# Mutating an antibody Fv against a GNAT family N-acetyltransferase

The target was a GNAT family N-acetyltransferase from the Terrabacteria group, possibly just one domain of it. The binder was a 234-residue antibody Fv. Nothing here was made or assayed, so every structure and every effect on binding is a computed prediction.

Target sequence: MLENIIPDRCFMLLTDDSGTVLACGLGVLEGEYLGLFNIVTQEKFRNQGYGAKLIKNLLHWGKENGAKNSYL

Starting design: VH: QVQLEQSGAEVKKPGSSVKVSCKASGPTLTSNDVSWVRQAPGQGLEWMGRINLRSGITNYAQKFQGRVTFTADKSTATSYMELRSLKSEDTAVYYCARPSNGYYGVALSVWGLGTTVTVSS VL: DIVMTQSPLSLPVIPGEPASISCRSSQSKKKLKFHFGLDWYLQKPGQSPQLLIYLISNRASGVPDRFSGSGSGTDFTLTISRVEAEDVGVYYCLQSEDFPLLTFGGGTKLEIK

Folding the sequences together gives this model.
């Protein structure tokens, strides 16, 4: 038996130029729908737009792989 | 476990075109994202571009823009790479490679065995 | 365009000794970097490339624990704690920071002295 098909996934990190992780998150593409999961910004870096930047880049990944809709 | 089956070796004359195929032949755990990578004799790996088999979206490395075309057949899960206006410097092994679906992010974890293309007079 | 610079080009080693291979991204000017993956591949003689390390430091299935990856900013390192004869081949990094465009490093040939 072949295994079940697993949705396309992308784990993404956002770092500064010293390599410090600012945010991370997961995109899961099922058909034309991109789900965004586990979007995490470290406490000391919150409220600086890093989460939004990460989401924007996950949406970019989704679009380049055929996503037409997204949800959180 | 997933294998990528590529078409056989080709010998071509300068100025002609070559079309190489790539098909998954096992479990359907690979991503729809297919990269094409070539390697000239004694040289490193060179990413040529990618195609998403489901959406048909393509992206080409600048060096190959205008000379390469990727296409896909959704019904057979087959990707095609066509390289035009061949020159002797295009002699290389051409690989297809795909991410594992749900594993390893976008890393190219599944590779074909390569298709040798020889361009000579 | 992103350029990935690997060093050294050639790395002769004695079995049992450590080895270290570096990869550097040309995008050092950006203050924020997105990582889909910084991955490492080994191409053994006569074979297709095989994935060793994904997302900077994670070993792919079946990769011995003597292989490890690390990195920060634009500088990334693959380390082999004790080189074995089966480790010979050419090592490549792959950067996807500029997704959907990917870039391989130039390669590092590991040889037994």
């Amino acid at each position: 038996m072949l295994e079940n098909i697993i949705p396309d996934r992308c784990f993404m990190l956002l770092t500064d130029d010293s390599g410090t992780v600012l945010a991370c998150g997961l995109g899961v593409l099922e058909g034309e729908y991109l789900g965004l999961f586990n979007i995490v910004t470290q406490e000391k870096f919150r409220n600086q737009g890093y989460g939004a930047k990460l989401i924007k880049n996950l949406l970019h990944w989704g679009k380049e792989n055929g996503a037409k809709n997204s949800y959180l | 476990q997933v294998q990528l089956e590529q078409s056989g070796a080709e010998v071509k004359k300068p100025g002609s075109s070559v079309k190489v195929s790539c098909k998954a032949s096992g479990p359907t755990l690979t991503s729809n994202d297919v990269s094409w990578v070539r390697q000239a004799p004694g040289q490193g790996l060179e990413w040529m571009g990618r195609i998403n088999l489901r959406s048909g979206i393509t992206n080409y490395a600048q060096k190959f823009q205008g000379r390469v075309t990727f296409t896909a057949d959704k019904s057979t899960a087959t990707s095609y790479m066509e390289l035009r206006s061949l020159k002797s410097e295009d002699t290389a092994v051409y690989y297809c490679a795909r991410p594992s679906n749900g594993y390893y992010g976008v890393a190219l974890s599944v590779w074909g065995l390569g298709t040798t293309v020889t361009v000579s007079s | 365009d992103i350029v990935m610079t690997q060093s050294p080009l050639s790395l002769p080693v004695i079995p049992g000794e450590p080895a270290s291979i570096s990869c550097r991204s040309s995008q050092s000017k950006k203050k924020l970097k997105f990582h889909f993956g910084l991955d490492w591949y080994l191409q053994k003689p006569g074979q297709s490339p095989q994935l060793l390390i994904y997302l900077i430091s994670n070993r792919a299935s079946g990769v011995p624990d003597r292989f490890s990856g690390s990195g920060s900013g634009t500088d990334f390192t693959l380390t082999i704690s004790r080189v074995e004869a089966e480790d010979v081949g050419v090592y490549y990094c792959l950067q996807s920071e500029d997704f959907p465009l990917l870039t391989f490093g130039g390669g590092t040939k590991l040889e037994i002295k």

Residues are numbered sequentially along each chain, not by an antibody numbering scheme. The starting design had no well-defined position on the target, so none of its contacts could be trusted. A script chose the mutations, and each variant was compared with the baseline, the best design up to that point.

Variant 1. Heavy-chain p.Ser55Thr/light-chain p.Leu32Asn/p.Phe99Ser added a methyl group in CDR-H2 and made two hydrophobic residues, in CDR-L1 and CDR-L3, polar. None of the old residues had a known partner. The combination was predicted to be harmful and was dropped. It too lacked a reliable pose, so the loss of hydrophobic surface is only a possible explanation.

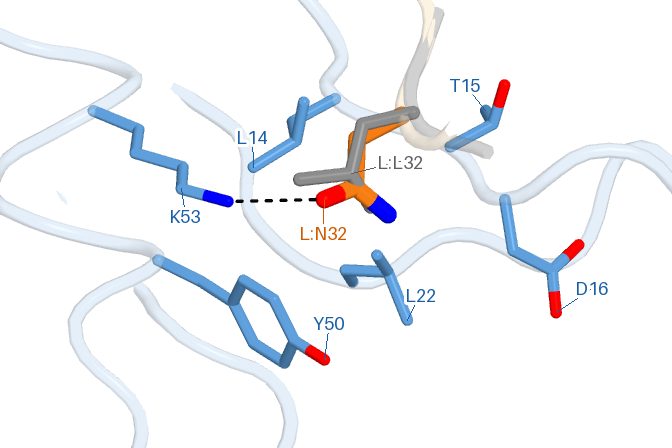
Light-chain p.Leu32Asn is shown with target Leu14, Tyr50 and Lys53, with the old side chain in gray, the new one in orange and target residues in blue. Throughout, dashed lines are the polar contacts of just the one model drawn; the text counts only contacts that most of the models share.

Variant 2. Heavy-chain p.Gly26Val/p.Arg54Tyr/p.Asn101Asp altered one residue in each of the three heavy-chain CDRs, none with established contacts. These mutations were predicted to be harmless but brought no gain, and the baseline stayed. Although the variant lost a positive charge and gained a negative one, its placement remained uncertain.

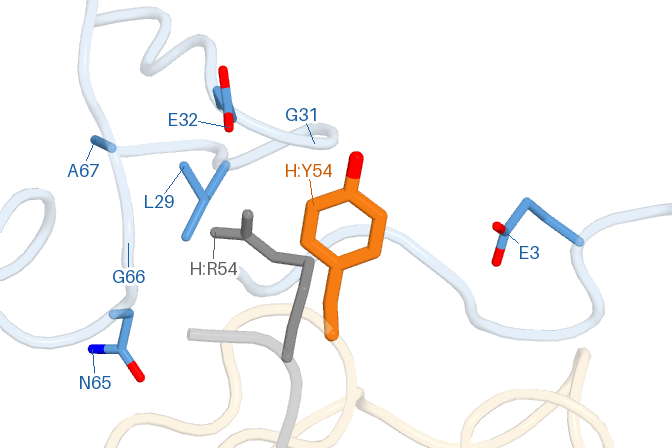
Heavy-chain p.Arg54Tyr is shown with target Gly31, Glu32 and Asn65.

Variant 3. Heavy-chain p.Asn32Tyr/p.Arg54Gln/light-chain p.Lys31His put an aromatic ring in CDR-H1 and replaced basic residues in CDR-H2 and CDR-L1. What the old residues touched was unknown. Harmless was again the prediction, with no benefit to justify keeping the set. No dependable interface emerged in which to judge the new side chains.

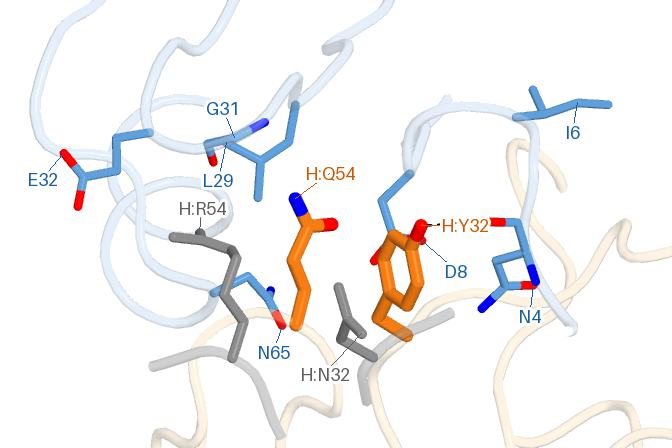
Heavy-chain p.Arg54Gln/p.Asn32Tyr is shown with target Ile6, Asp8, Gly31 and Asn65.

Variant 4. Heavy-chain p.Pro27Gln/p.Asp33His/p.Asn101Trp removed a proline and an acid from CDR-H1 and placed a large ring in CDR-H3, all at positions without assigned contacts. The trio was predicted to be harmless, about level with the baseline, and was not kept. Even with tryptophan's broad surface available, the Fv found no settled position.

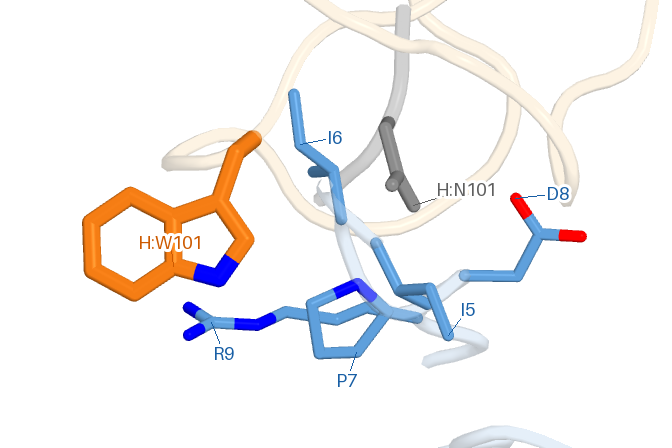
Heavy-chain p.Asn101Trp is shown with target Ile5 through Arg9.

Variant 5. Heavy-chain p.Pro27Val/p.Asn52Asp/light-chain p.Phe34Leu relaxed the CDR-H1 backbone, added an acid to CDR-H2 and took a ring out of CDR-L1. The old residues had no trustworthy contacts. Together the mutations were predicted to be harmful and were discarded. With the pose still unresolved, the cost could not be traced to any one of them.

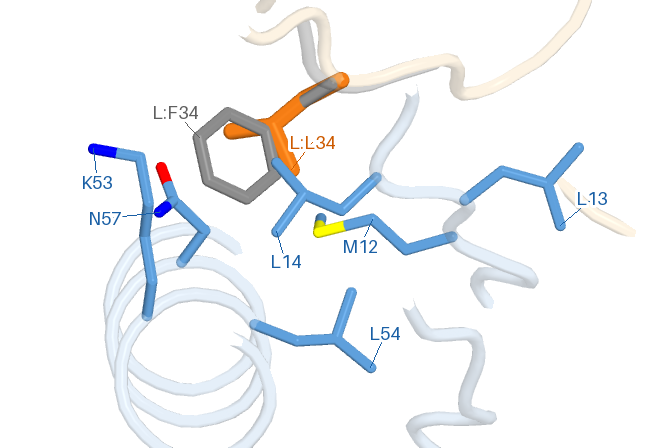
Light-chain p.Phe34Leu is shown with target Met12, Leu14, Leu54 and Asn57.

Variant 6. Heavy-chain p.Asn32Gly removed the side chain of a CDR-H1 asparagine with no known partner. This mutation was predicted to be helpful and became the baseline. The Fv now had a defined pose, with light-chain CDR-L1 lying along the target strand around Leu13 and against the helix carrying Lys53. The glycine itself only grazed target Asp8, too little to explain the gain. Its flexibility may have let the loop settle in this particular sequence.

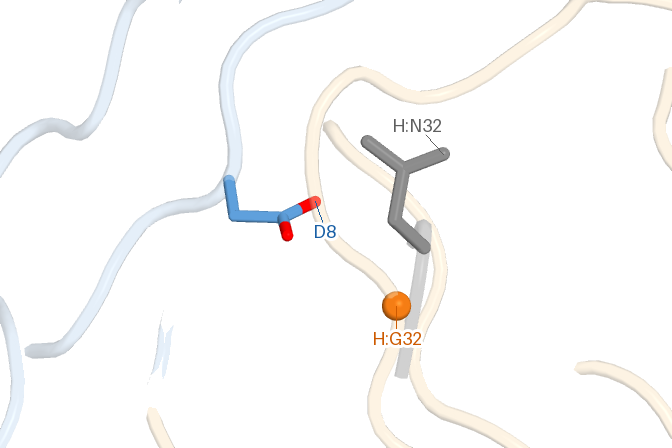
Heavy-chain p.Asn32Gly is shown with target Asp8.

Variant 7. Heavy-chain p.Ser31Arg/p.Gly105Arg/light-chain p.Leu32Asp introduced three charges. Heavy-chain Ser31 had hydrogen-bonded to target Asp8 and rested on Asn65, while Gly105 in CDR-H3 had brushed target Arg9, Cys10 and Phe11. Light-chain Leu32 had packed against target Leu14, Tyr50 and Lys53. The set was predicted to be very harmful and was rejected. The defined pose vanished. The arginines may have been too large for their sites, or the aspartate too polar for a largely hydrophobic patch, but these effects could not be separated.

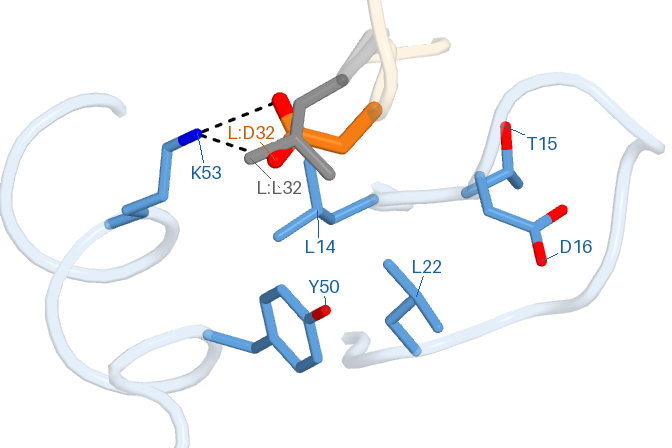
Light-chain p.Leu32Asp is shown with target Leu14, Tyr50 and Lys53.

Variant 8. Light-chain p.Phe34Tyr added a hydroxyl to a ring that sat between the target's strand (Met12, Leu14) and helix (Lys53, Leu54, Asn57). Small as it was, the mutation was predicted to be highly harmful, and the baseline kept phenylalanine. The variant could no longer be placed reliably. Perhaps the hydroxyl lacked room or a partner as this baseline held the ring, an inference that applies only to that setting.

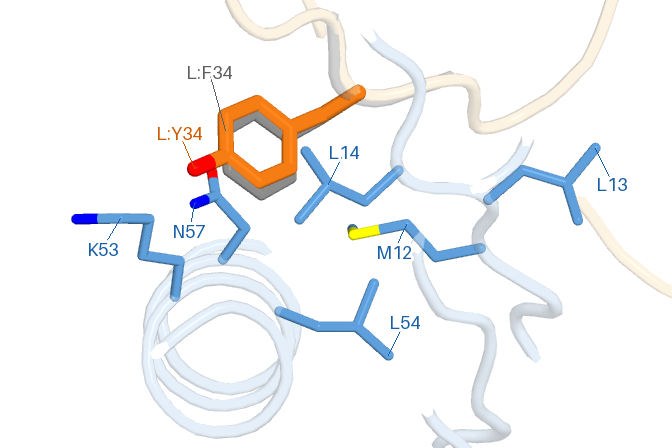
Light-chain p.Phe34Tyr is shown with target Met12, Leu14, Lys53, Leu54 and Asn57.

Variant 9. Heavy-chain p.Leu29Phe/p.Asn101His/light-chain p.His35Tyr enlarged three side chains. Heavy-chain Leu29 had no consistent contact, and Asn101 leaned on target Ile6. Light-chain His35 paired its backbone with that of target Leu13, packed on Leu13 and Thr15, and hydrogen-bonded to Thr15. The prediction was strongly harmful, so nothing was retained. The pose was lost. The histidine had the most contacts at stake, though this variant alone could not single it out.

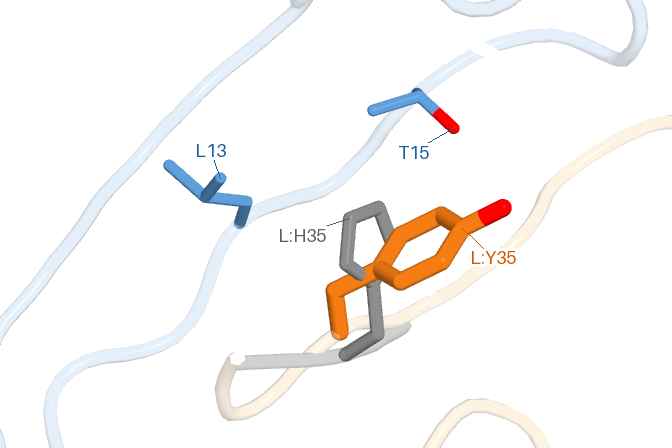
Light-chain p.His35Tyr is shown with target Leu13 and Thr15.

Variant 10. Heavy-chain p.Arg98Leu/p.Asn101Ile/p.Tyr104Phe made CDR-H3 more hydrophobic. Arg98 had no steady partner on the target, Asn101 touched target Ile6, and Tyr104 lay against target Arg9. These mutations were predicted to be severely harmful and were set aside. No clear pose survived. An arginine at the base of CDR-H3 often supports the loop's shape, so the damage may have been indirect, but the other two mutations could equally have been responsible.

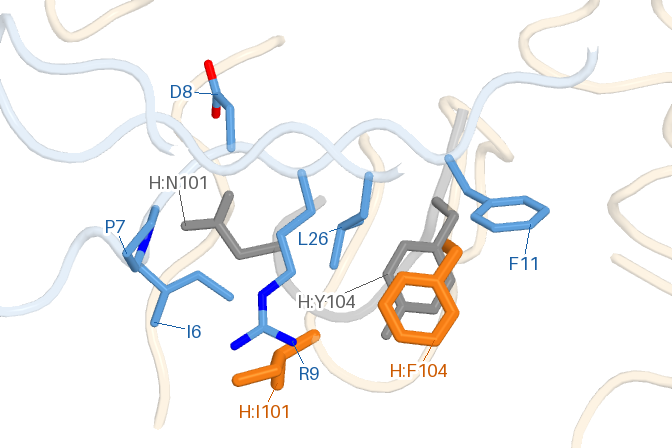
Heavy-chain p.Asn101Ile/p.Tyr104Phe is shown with target Ile6, Arg9 and Phe11.

Variant 11. Light-chain p.His35Tyr was made alone, replacing the residue that engaged target Leu13 and Thr15. By itself it was predicted to be very harmful, and histidine stayed. The pose disappeared again, so this mutation could have been enough to account for variant 9. Tyrosine is longer than histidine and lacks its ring nitrogens, so it probably could not reproduce the fit against Thr15 while preserving the backbone pairing.

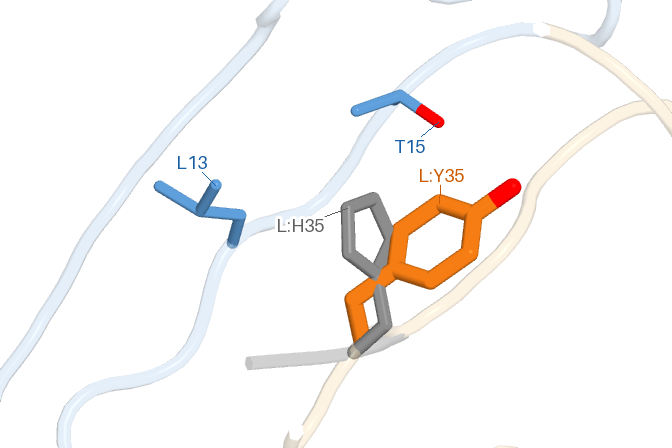
Light-chain p.His35Tyr is shown alongside target Leu13 and Thr15.

Variant 12. Light-chain p.Phe34Pro replaced the ring that touched target Met12, Leu14, Lys53, Leu54 and Asn57. A strongly harmful effect was predicted, and the mutation was dropped. The Fv lost its defined position. Proline offers much less packing surface and constrains the backbone, which may have disturbed the strand pairing made by the neighboring light-chain His35.

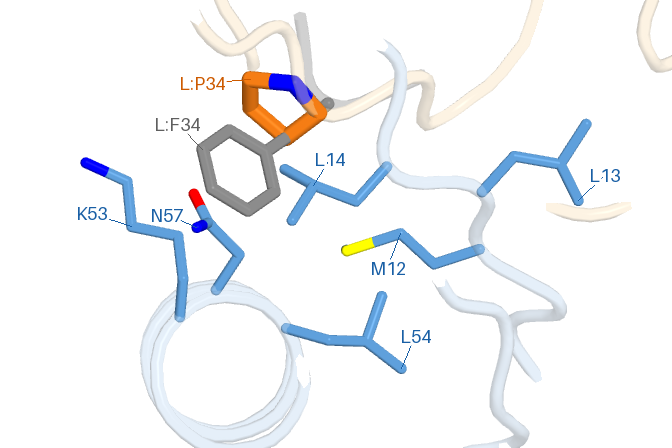
Light-chain p.Phe34Pro is shown with target Met12, Leu14, Lys53, Leu54 and Asn57.

Variant 13. Heavy-chain p.Arg50Leu changed a CDR-H2 residue that formed a salt bridge with target Glu64. The leucine was predicted to be highly harmful and was not kept. No reliable pose remained. A shorter, nonpolar side chain can offer neither charge nor hydrogen bonds to this polar end of the target helix, which probably explains the loss.

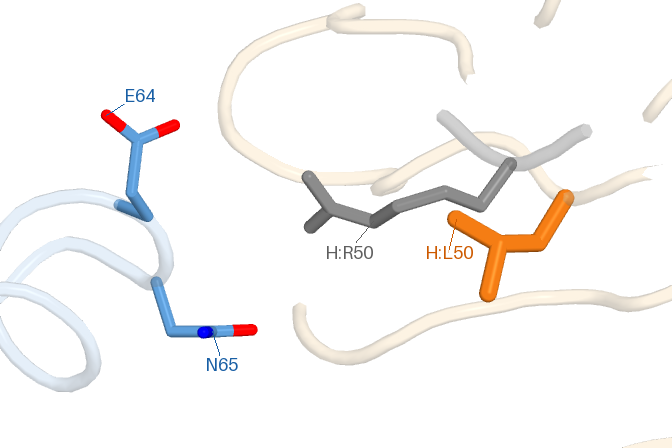
Heavy-chain p.Arg50Leu is shown with target Glu64 and Asn65.

Variant 14. Light-chain p.Leu32Asn, earlier part of variant 1, now stood alone in place of the leucine that packed on target Leu14, Tyr50 and Lys53. It was predicted to be harmful, and the baseline held. The asparagine made no lasting contact, and the pose shifted. Light-chain Lys31 lost its backbone pairing with target Asp17, heavy-chain Arg54 left target Gly66, and heavy-chain Arg50 traded its salt bridge for a hydrogen bond to the Glu64 backbone. New contacts from heavy-chain Thr28 to target Ile6 and Gly32 to target Asp8 did not compensate. The leucine had probably anchored this end of CDR-L1 through hydrophobic packing.

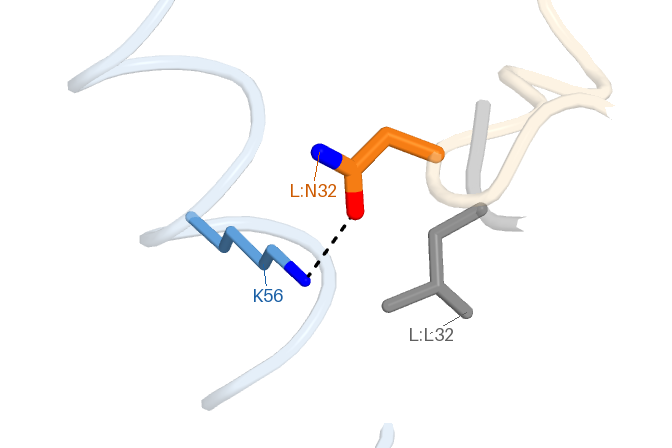
Light-chain p.Leu32Asn is shown with target Lys56, with the old binder laid onto the new pose.

Variant 15. Heavy-chain p.Asn101Phe put an aromatic ring where asparagine had rested on target Ile6. The exchange was predicted to be harmful and was discarded. Phenylalanine still packed on Ile6 but found no additional partner, while heavy-chain Arg54 lost touch with target Gly66. These contacts do not clearly explain the cost, but a hydrophobic neighbor evidently did not guarantee a gain from a more hydrophobic side chain.

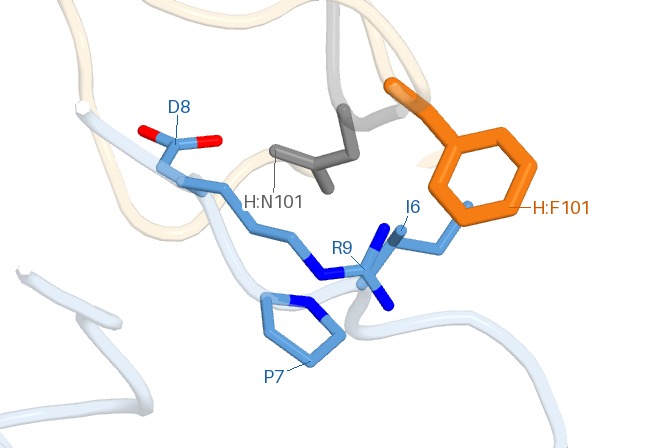
Heavy-chain p.Asn101Phe is shown with target Ile6, Pro7, Asp8 and Arg9.

Variant 16. Heavy-chain p.Gly32Asn/light-chain p.Phe34Tyr/p.Phe36Met restored the original CDR-H1 asparagine and changed two rings in CDR-L1. Heavy-chain Gly32 had only skimmed target Asp8. Light-chain Phe34 had bridged the target's strand and helix, and Phe36 had packed on target Cys10, Phe11 and Met12. The combination was predicted to be very helpful, and all three mutations entered the baseline. In a shifted pose, heavy-chain Asn32 packed on Asp8 and made a backbone hydrogen bond with it. Light-chain Tyr34 kept the old ring's contacts except Leu54, and Met36 met target Cys10 and Trp61. CDR-H1 gained further contacts: Leu29 with target Asn4, Ser31 with Asp8, and Thr30 backbone to backbone with Ile6. Heavy-chain Arg50 lost its salt bridge and Arg54 its contact with Gly66, so neither interaction was indispensable. Flexible methionine may have allowed a fit that accommodated the tyrosine, which had been costly alone, but no single mutation can be credited.

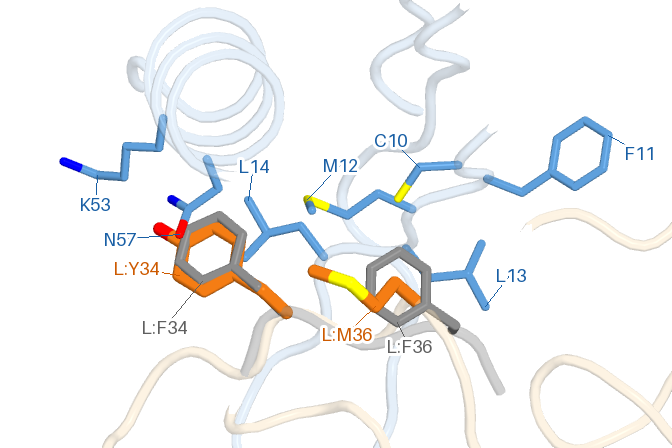
Light-chain p.Phe34Tyr/p.Phe36Met is shown with target Cys10, Met12, Leu14, Lys53 and Asn57.

Variant 17. Heavy-chain p.Leu29Ile/light-chain p.Leu55Phe/p.Leu101Pro replaced three leucines. Heavy-chain Leu29 had packed on target Asn4 and Ile6. Light-chain Leu55, in CDR-L2, had lain on target Phe11 and Leu13, and Leu101, in CDR-L3, had no regular contact. The set was predicted to be helpful and was carried forward. Heavy-chain Ile29 touched its partners only lightly, light-chain Phe55 kept both of its own, and Pro101 still made no steady contact. Elsewhere in the light chain, Lys33 gained target Asp17 and Met36 gained Met12, while Pro100 left Glu64. The larger ring may have covered Phe11 and Leu13 better, or proline may have stiffened CDR-L3, but neither was tried alone.

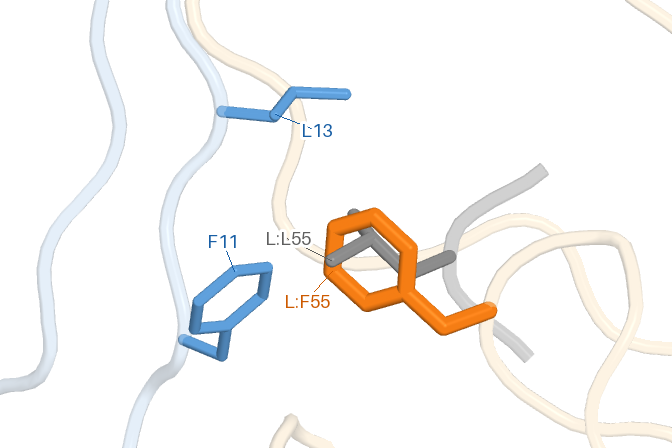
Light-chain p.Leu55Phe is shown with target Phe11 and Leu13.

Variant 17 was the best design overall, with a confidently modelled interface and predicted binding far better than that of the start. Because heavy-chain position 32 had returned to asparagine, it differed from the start by heavy-chain p.Leu29Ile/light-chain p.Phe34Tyr/p.Phe36Met/p.Leu55Phe/p.Leu101Pro.

Final design: VH: QVQLEQSGAEVKKPGSSVKVSCKASGPTITSNDVSWVRQAPGQGLEWMGRINLRSGITNYAQKFQGRVTFTADKSTATSYMELRSLKSEDTAVYYCARPSNGYYGVALSVWGLGTTVTVSS VL: DIVMTQSPLSLPVIPGEPASISCRSSQSKKKLKYHMGLDWYLQKPGQSPQLLIYFISNRASGVPDRFSGSGSGTDFTLTISRVEAEDVGVYYCLQSEDFPPLTFGGGTKLEIK

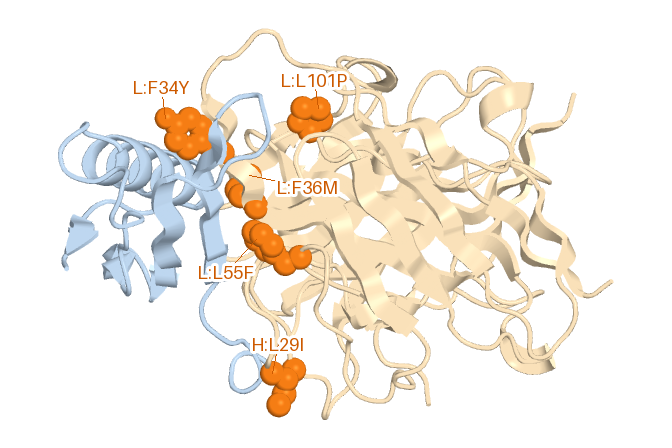
The whole final complex is shown with the target in pale blue, the binder in pale orange and the side chains that differ from the start as orange spheres.

The predictions favored a binder that paired its backbone with the target at two places. Light-chain Lys31, Lys33 and His35 paired with target Asp17, Thr15 and Leu13, while heavy-chain Thr30 paired with target Asn4 and Ile6. Between the pairing residues of CDR-L1, the favored side chains were a hydrophobic leucine at position 32, against target Leu14, Tyr50 and Lys53, and an aromatic ring at 34, against Met12 and Leu14. Tyrosine at 34 finally hydrogen-bonded to target Asn57, but was favored only alongside light-chain Met36 and heavy-chain Asn32. Light-chain Met36, Phe55 and Phe99 and heavy-chain Tyr104 supplied nonpolar cover for target Cys10, Phe11, Met12, Leu13 and Trp61.

Around target Asp8, Glu64 and Asn65, the predictions favored hydrogen-bonding side chains, provided by heavy-chain Ser31, Asn32, Arg50, Asn52, Arg54 and Asn59. They argued against a polar residue at light-chain 32, proline at light-chain 34, tyrosine at light-chain 35, leucine at heavy-chain 50 and phenylalanine at heavy-chain 101. As the two outcomes for light-chain Tyr34 showed, such preferences could depend on the surrounding residues and the pose.